Interviewer: The target is an ABM domain-containing protein from Microbulbifer, and the site lies along a helix and the loop and strand after it. The binder is an antibody Fv.

Target: MIYVLIEREIAPDMQSNYEQAARKLLNHAYRTVGFIEGQTYTAKENPLRRFTLSKWQSDLHWEHWYTSEERRGQMALLKPMLKEDERITILEAASE

Starting design: VH: EVQLVESGGGLVQPGKSLKLSCEASGFTFSENWMHWVRQAPGRGLESVAYINHDSSRIKYADAVKGRFTVSRDNAKNLLFLQMNILKSEDTAMYYCAREYGGFDYWGQGTMVTVSS VL: DIQMTQSPSSLPASLGDRVTINCQASQDIFGLLNWYQQKPGKAPKLLIYYADELKDGVPSRFSGSGSGRDSSFTISSLESEDIGSYYCQQIDQKSVTFGPGTKLEIK

The two are predicted to dock like this:
């Protein structure tokens, strides 16, 4: 089991467009084999900063989704709405 | 070519049971969520149940909860709907549908008539 | 539970007319709706998914848009083959809901 943290910052005046595209992307991910759950968060001090934490069965399931033509196509729509490239961090349970 | 073929409909009395099948071909069945949708004569579309790839996520419409069971056999490319304790309001055309974005492929339906 | 409404419920129109059907959700769906056409005696057919994406083989006279709770579906110039019922549909992570339908008739 792994977790994937995705950080994005929305470009000015793109919030509504971003939210629609991001919701569509999450719906695709939710339907993908190996996806377990996901939640999206907003930074309280900057509503243009968005975080998605998702849980996947394995690295292989995430990699298959991440490199899929479906995700690539959706990201092509979403990327122009971002101030900069998304940051992706792969996480696993810590011992503490 | 994607195809979905429903079978198992018919005329049954209230309180009886019926099992519908949907045979899928032309796609990797085990990678798609599948749905049952019904339509009473002269009425609109109603989602009945869905089931994900490995049957770990299943949902029913309130009207059929506890009476209907959706299942799938990925090795045989089959989707099932077991309908118990049938009521006259269950009378409808029953469709199976594949989800890919929307419901992009539907069967032609199988008619279920519940009448005394 | 997300409820869907459609307006109008019945729409008589003339050939060549621009036709618009509206759909509204009871809560924010980010405009993400699908549209289906159903001809009498046939299974529904997907026309538009994710608000504005035409399924392959669907004529360009069909279009859609949506934001928030609201979505619309437009036929730019009505043709005789467009007779039938039209349904909007929302799909989120946990639910699927169809609108009540709009019956499109040639007057």
């Amino acid at each position: 089991m792994i977790y994937v943290l995705i950080e994005r910052e929305i470009a000015p005046d793109m919030q509504s467009n971003y939210e629609q595209a991001a919701r569509k992307l999450l719906n695709h991910a939710y339907r993908t084999v190996g996806f377990i759950e996901g939640q999206t968060y907003t930074a309280k001090e900057n509503p243009l900063r968005r975080f998605t934490l998702s849980k996947w069965q394995s690295d292989l399931h995430w990699e298959h989704w991440y490199t899929s033509e479906e995700r690539r196509g959706q990201m092509a729509l979403l990327k122009p709405m971002l101030k900069e490239d998304e940051r992706i961090t792969i996480l696993e349970a810590a011992s503490e | 070519e994607v195809q979905l073929v429903e079978s198992g409909g018919g005329l049954v009395q209230p309180g009886k049971s019926l099992k519908l099948s949907c045979e899928a071909s032309g796609f990797t069945f085990s990678e798609n969520w599948m749905h049952w949708v019904r339509q009473a004569p002269g009425r609109g579309l109603e989602s009945v149940a869905y089931i994900n790839h490995d049957s770990s996520r299943i949902k029913y419409a309130d009207a059929v909860k506890g009476r209907f069971t959706v299942s799938r056999d990925n090795a045989k490319n089959l989707l099932f709907l077991q309908m118990n304790i049938l009521k006259s309001e269950d009378t409808a055309m029953y469709y199976c549908a594949r989800e890919y974005g929307g419901f992009d492929y539907w069967g032609q339906g199988t008619m279920v008539t519940v009448s005394s | 539970d997300i409820q869907m409404t459609q307006s109008p419920s019945s729409l008589p129109a003339s050939l060549g007319d621009r036709v618009t059907i509206n759909c509204q959700a009871s809560q924010d769906i980010f405009g993400l709706l699908n549209w289906y056409q159903q001809k009498p005696g046939k299974a529904p057919k997907l026309l538009i998914y994710y608000a504005d994406e035409l399924k392959d083989g669907v004529p360009s006279r069909f279009s859609g848009s949506g934001s928030g709770r609201d979505s619309s579906f437009t036929i730019s110039s009505l043709e005789s083959e467009d007779i039938g019922s039209y349904y909007c549909q929302q799909i989120d992570q946990k639910s699927v809901t169809f609108g009540p339908g709009t019956k499109l008739e040639i007057k």

How do they meet?

Designer: Every structure and change in binding here is computed, not measured. HC and LC mark the binder's heavy and light chains, each numbered sequentially; unprefixed residues are the target's. HC W33 and HC H53 lie against R31, which forms a salt bridge with HC E99. LC F30 and LC L32 cover the helix around Q20 and R23, while LC Y50 meets K24 and H28.

Interviewer: What does LC G31S/L32F/D92N do?

Designer: Computed binding drops sharply. Originally LC L32 rests on Q20, R23 and K24, and the LC D92 backbone hydrogen-bonds to R31. The variant has no reliable pose, so crowding by phenylalanine is only a guess.

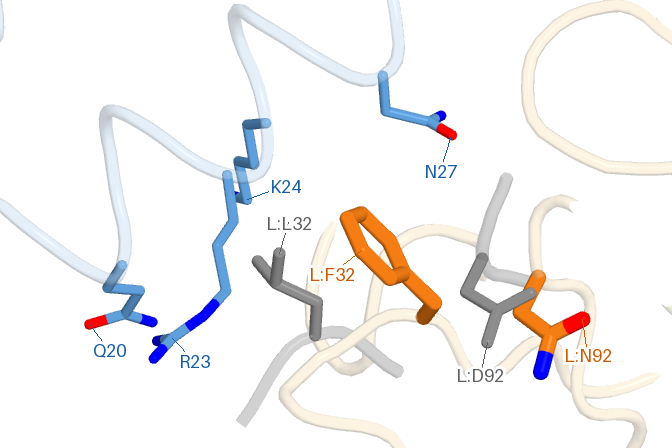
LC L32F/D92N near Q20, R23, K24 and N27, with old side chains gray, new ones orange and target residues blue. Only one of the repeated predictions is pictured each time, with dashes for its possible hydrogen bonds; the text counts only contacts that most of the models share.

Interviewer: And HC Y100F with LC G31F?

Designer: It comes out far behind in the prediction. HC Y100 only grazes E70 beforehand, as LC G31 does Q20. A ring may not fit where glycine sits, but the variant cannot be placed with confidence.

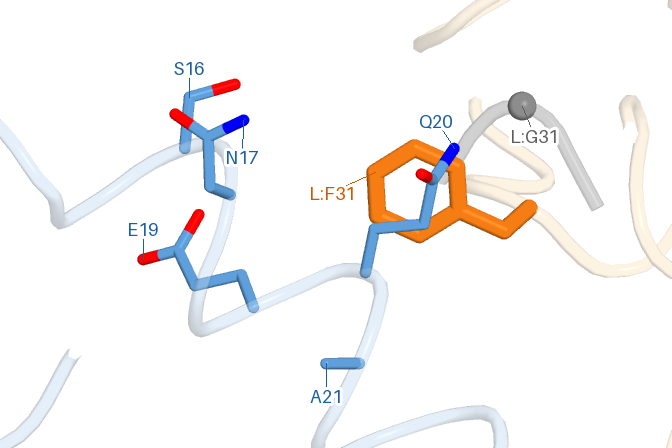
LC G31F, overlaid on the earlier pose, near S16, N17, E19, Q20 and A21.

Interviewer: What about HC E31A with LC L32M?

Designer: The modelled interaction gets much weaker. HC position 31 skims V33 either way. Methionine in the first LC loop trades Q20 for N27, and LC F30 loses its backbone hydrogen bond to Q20, suggesting a loosened hold on the helix.

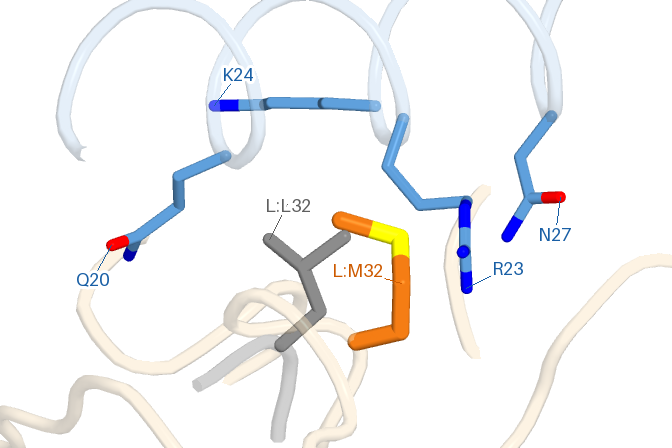
LC L32M beside Q20, R23, K24 and N27.

Interviewer: HC Y100P with LC G31R/Y50P?

Designer: Computed binding falls steeply, and no dependable pose emerges. Proline removes the LC Y50 ring that lies on K24 and hydrogen-bonds to H28. Both prolines could also distort their loops.

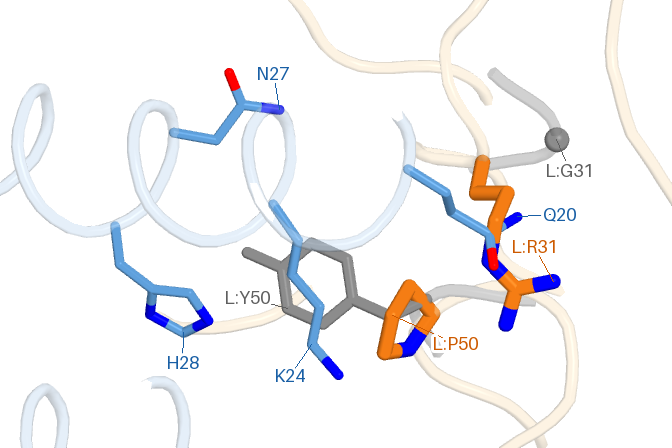
LC G31R/Y50P, overlaid on the earlier pose, with Q20, K24, N27 and H28.

Interviewer: How does LC F30V/I91T/D92I fare?

Designer: It lands far behind in the prediction, its placement uncertain. Valine probably cannot span E19, Q20 and R23 as LC F30 does, though the edits in the third LC loop, near R31, may contribute.

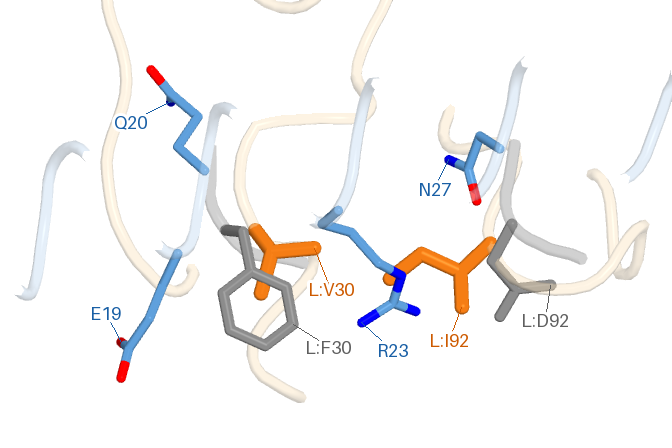
LC F30V/D92I, overlaid on the earlier pose, with E19, Q20, R23 and N27.

Interviewer: And LC Y50H/D92G?

Designer: The modelled interaction gets weaker. Histidine still touches K24 and H28, but exchanges the H28 hydrogen bond for a backbone bond to K24, whose salt bridge moves from LC E53 to LC D52. Glycine preserves the backbone bond to R31. Contacts with Q20 are lost, which may add to the cost.

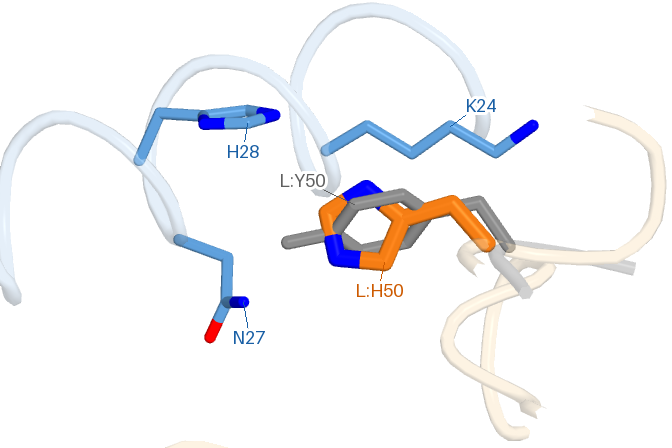
LC Y50H beside K24, N27 and H28.

Interviewer: What happens with HC S30P/Y100D and LC G31E?

Designer: Computed binding goes far down. The original residues only brush V33, E70 and Q20, respectively, and without a trustworthy new pose the contacts offer no explanation.

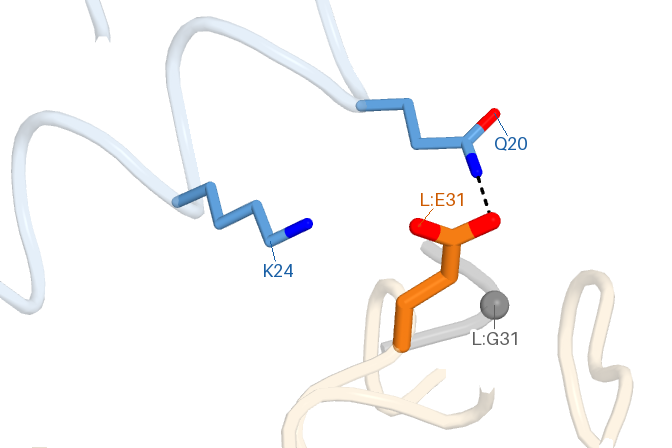
LC G31E near Q20 and K24.

Interviewer: HC S30V with LC L32N?

Designer: That falls well behind in the prediction, with no settled pose. HC S30 is peripheral, whereas LC L32 lies against the helix. Polar asparagine may be a poor partner for the hydrocarbon stems of R23 and K24.

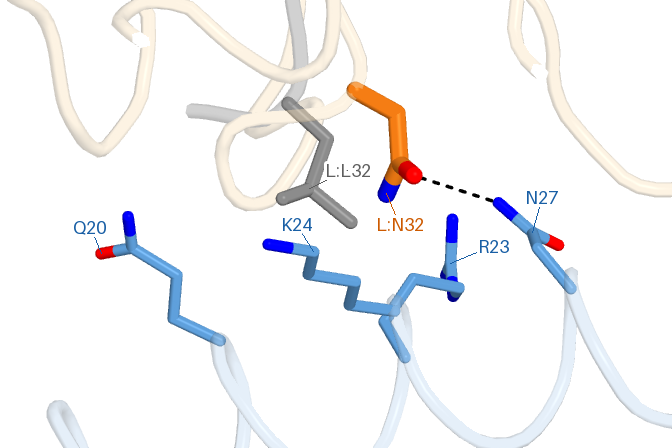
LC L32N with Q20, R23, K24 and N27.

Interviewer: What about LC L32Y/D92W?

Designer: The modelled interaction weakens greatly. Large rings replace residues already touching the helix, so crowding is plausible, although the new contacts are uncertain. The starting design remains the running best.

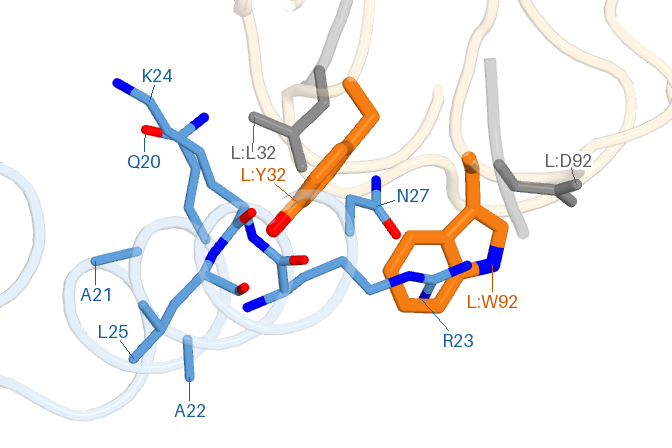
LC L32Y/D92W, overlaid on the earlier pose, near Q20, R23, K24 and N27.

Interviewer: And HC G102L with LC K94L?

Designer: This comes out ahead in the prediction and becomes the running best. LC K94 has no lasting contact, but leucine there settles against Y30, a natural partner for a nonpolar side chain. HC L102 stays off the target, while nearby HC Y100 gains H28 and R31, and some Q20 contacts disappear. Either edit could be responsible.

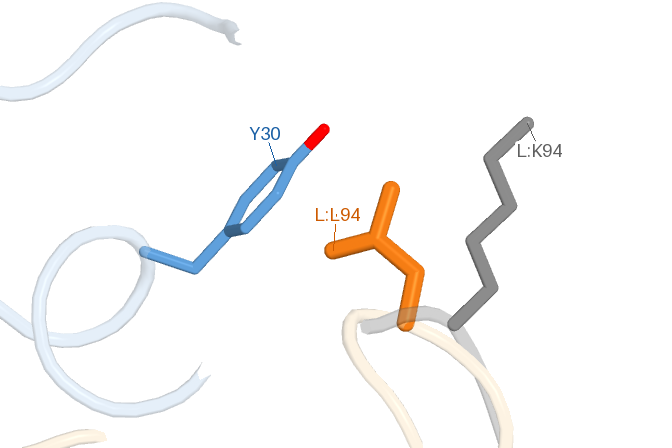
LC K94L beside Y30.

Interviewer: From there, HC Y100A with LC L32E?

Designer: Computed binding drops heavily. Alanine gives up the tyrosine's packing on H28, R31 and E70. Glutamate keeps K24 and hydrogen-bonds to H28 but leaves R23 and N27. The pose shifts, and its new contacts apparently fail to compensate.

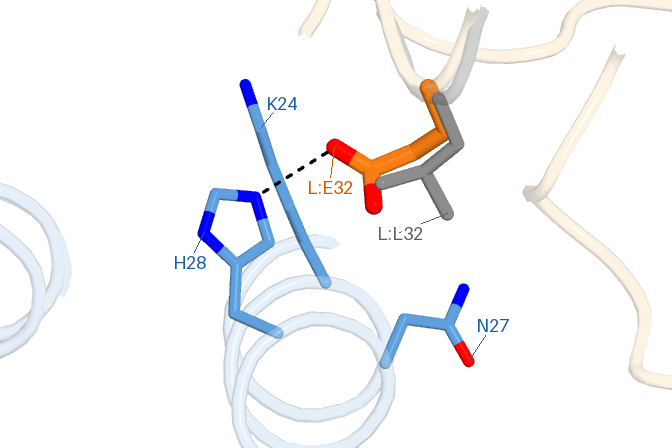
LC L32E with K24, N27 and H28, the old binder overlaid on the new pose.

Interviewer: How about HC H53Y with LC L32M/Q93S?

Designer: The prediction puts it far behind. Tyrosine keeps V33 and bonds to the G34 backbone, but loses the histidine's hold on R31 and T32. Serine abandons the contacts of LC Q93 with N27, Y30 and R31. Methionine retains the leucine's partners, so the other edits look likelier causes.

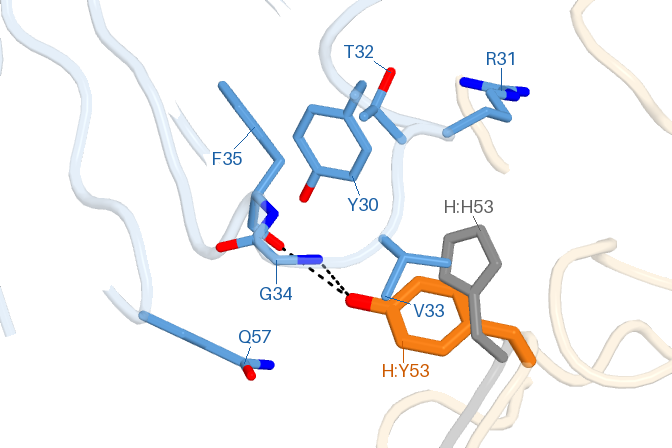
HC H53Y near Y30, R31, T32, V33, G34 and Q57.

Interviewer: HC G101L with LC I29T/Y50S?

Designer: The modelled interaction gets stronger, and all three edits carry forward. Where glycine in the third HC loop hardly reaches the helix, leucine lies against N27, H28 and R31, plausibly filling a gap. LC S50 surrenders the tyrosine's packing and H28 hydrogen bond, so these seem dispensable in this combination. LC T29 makes no stable contact, and LC D92 gains a hydrogen bond to N27.

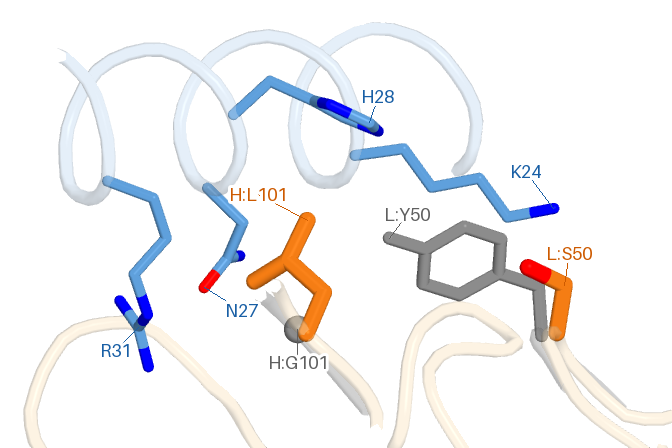
HC G101L and LC Y50S with K24, N27, H28 and R31.

Interviewer: What does HC R57G with LC L32V do?

Designer: It sends computed binding sharply down. Glycine removes the arginine's hydrogen bond to the I36 backbone, and the shorter valine only grazes K24 and N27, where leucine rests on K24. Both losses may matter.

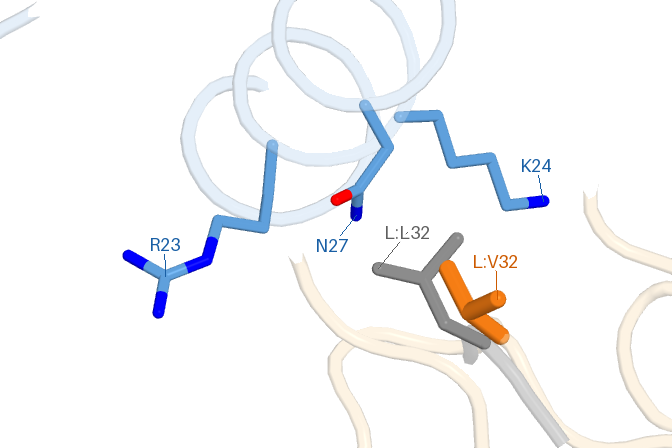
LC L32V near R23, K24 and N27.

Interviewer: And HC E31K with LC Q93L?

Designer: Computed binding goes up, making this the running best. Leucine keeps the backbone hydrogen bonds to N27 and R31 and extends the packing from Y30 to R23, L26 and N27. That face of the helix seems to suit a hydrophobic side chain. HC K31 has no persistent contact, though its charge reversal could contribute.

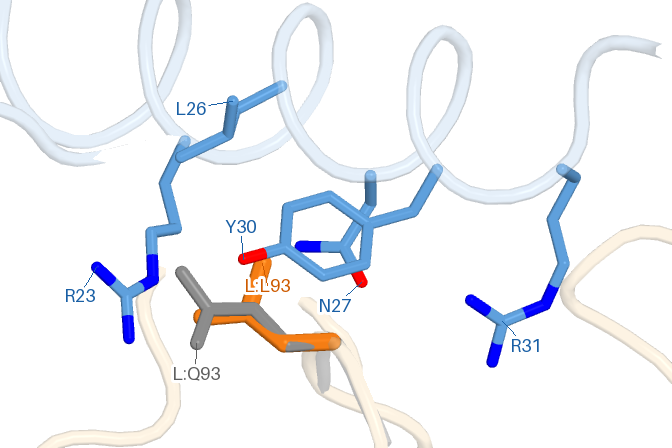
LC Q93L among R23, L26, N27, Y30 and R31.

Interviewer: HC K31R with LC L94F?

Designer: It comes out behind in the prediction. The new arginine merely skims the target's R31 and V33. Phenylalanine meets Y30 as leucine does, but LC L93 loses its packing on N27, perhaps nudged by the bulkier neighbor.

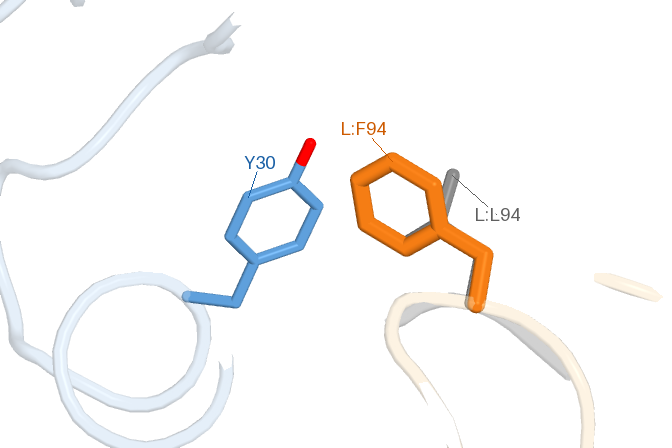
LC L94F beside Y30.

Interviewer: What about HC L101P with LC I91T?

Designer: The modelled interaction becomes much weaker. Proline loses the leucine's contacts with N27, H28 and R31, and HC H53 lets go of R31 and T32. LC position 91 is marginal before and after, which points toward the proline without isolating it.

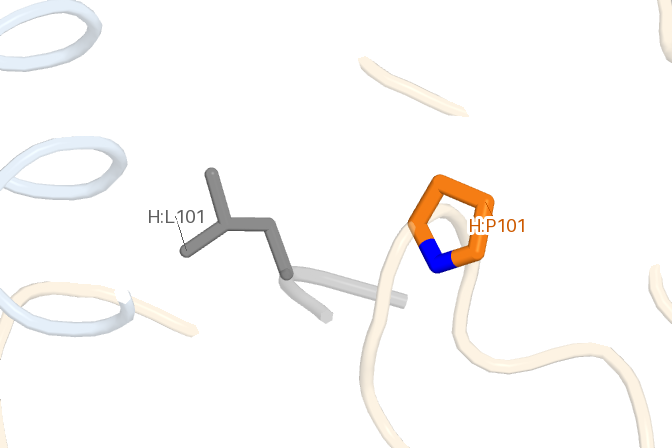
HC L101P, the old binder overlaid on the new pose, with no target residue close enough to draw.

Interviewer: And LC G31L/S50K?

Designer: Computed binding goes down. Leucine adds packing on Q20, while lysine brushes H28 and Q74 where serine brushes K24. These contacts do not explain the decline, though positive charge near K24 might be unfavorable.

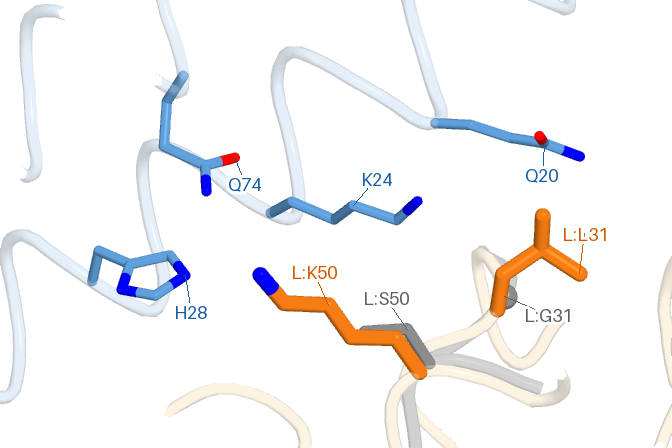
LC G31L/S50K with Q20, K24, H28 and Q74.

Interviewer: Which design is best overall?

Designer: The one carrying HC E31K/G101L/G102L and LC I29T/Y50S/Q93L/K94L. It is far ahead of the start in the prediction, with a confidently modelled interface.

Final design: VH: EVQLVESGGGLVQPGKSLKLSCEASGFTFSKNWMHWVRQAPGRGLESVAYINHDSSRIKYADAVKGRFTVSRDNAKNLLFLQMNILKSEDTAMYYCAREYLLFDYWGQGTMVTVSS VL: DIQMTQSPSSLPASLGDRVTINCQASQDTFGLLNWYQQKPGKAPKLLIYSADELKDGVPSRFSGSGSGRDSSFTISSLESEDIGSYYCQQIDLLSVTFGPGTKLEIK

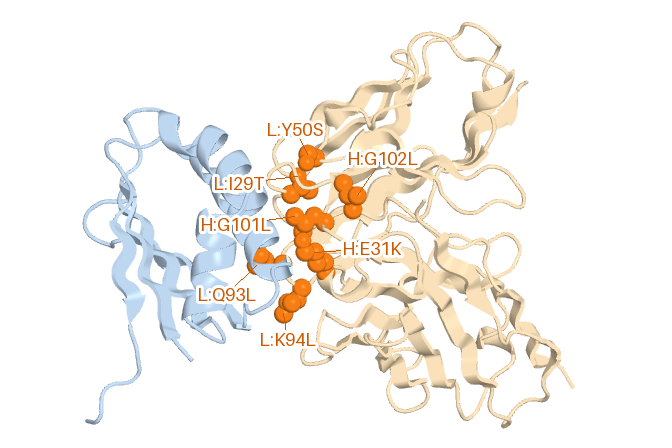
The whole final complex, target pale blue and binder pale orange, with side chains that differ from the start as orange spheres.

Interviewer: So what does this target want from a binder?

Designer: The predictions favor leucine-sized nonpolar side chains along the helix: HC L101 against N27, H28 and R31, LC L93 across R23, L26, N27 and Y30, and LC L94 on Y30. Each arrives with other edits, so its individual benefit is an inference.

They also favor surrounding R31 with an acid, HC E99, and the rings of HC W33, HC H53 and HC Y100. Polar side chains complete the fit: HC R57 bonds to the I36 backbone, HC D54 to Q57, and LC D92 to N27 while forming a salt bridge with R23. Aromatic LC F30 covers E19, Q20 and R23, and LC L32 rests on K24.

As for what to avoid, every variant replacing LC G31, LC L32 or HC Y100 falls behind in the prediction, though always alongside other edits. The same holds for prolines in the contacting loops and for phenylalanine at LC position 94. The predictions favor adding snug packing near N27 through R31 while preserving the polar contacts around it.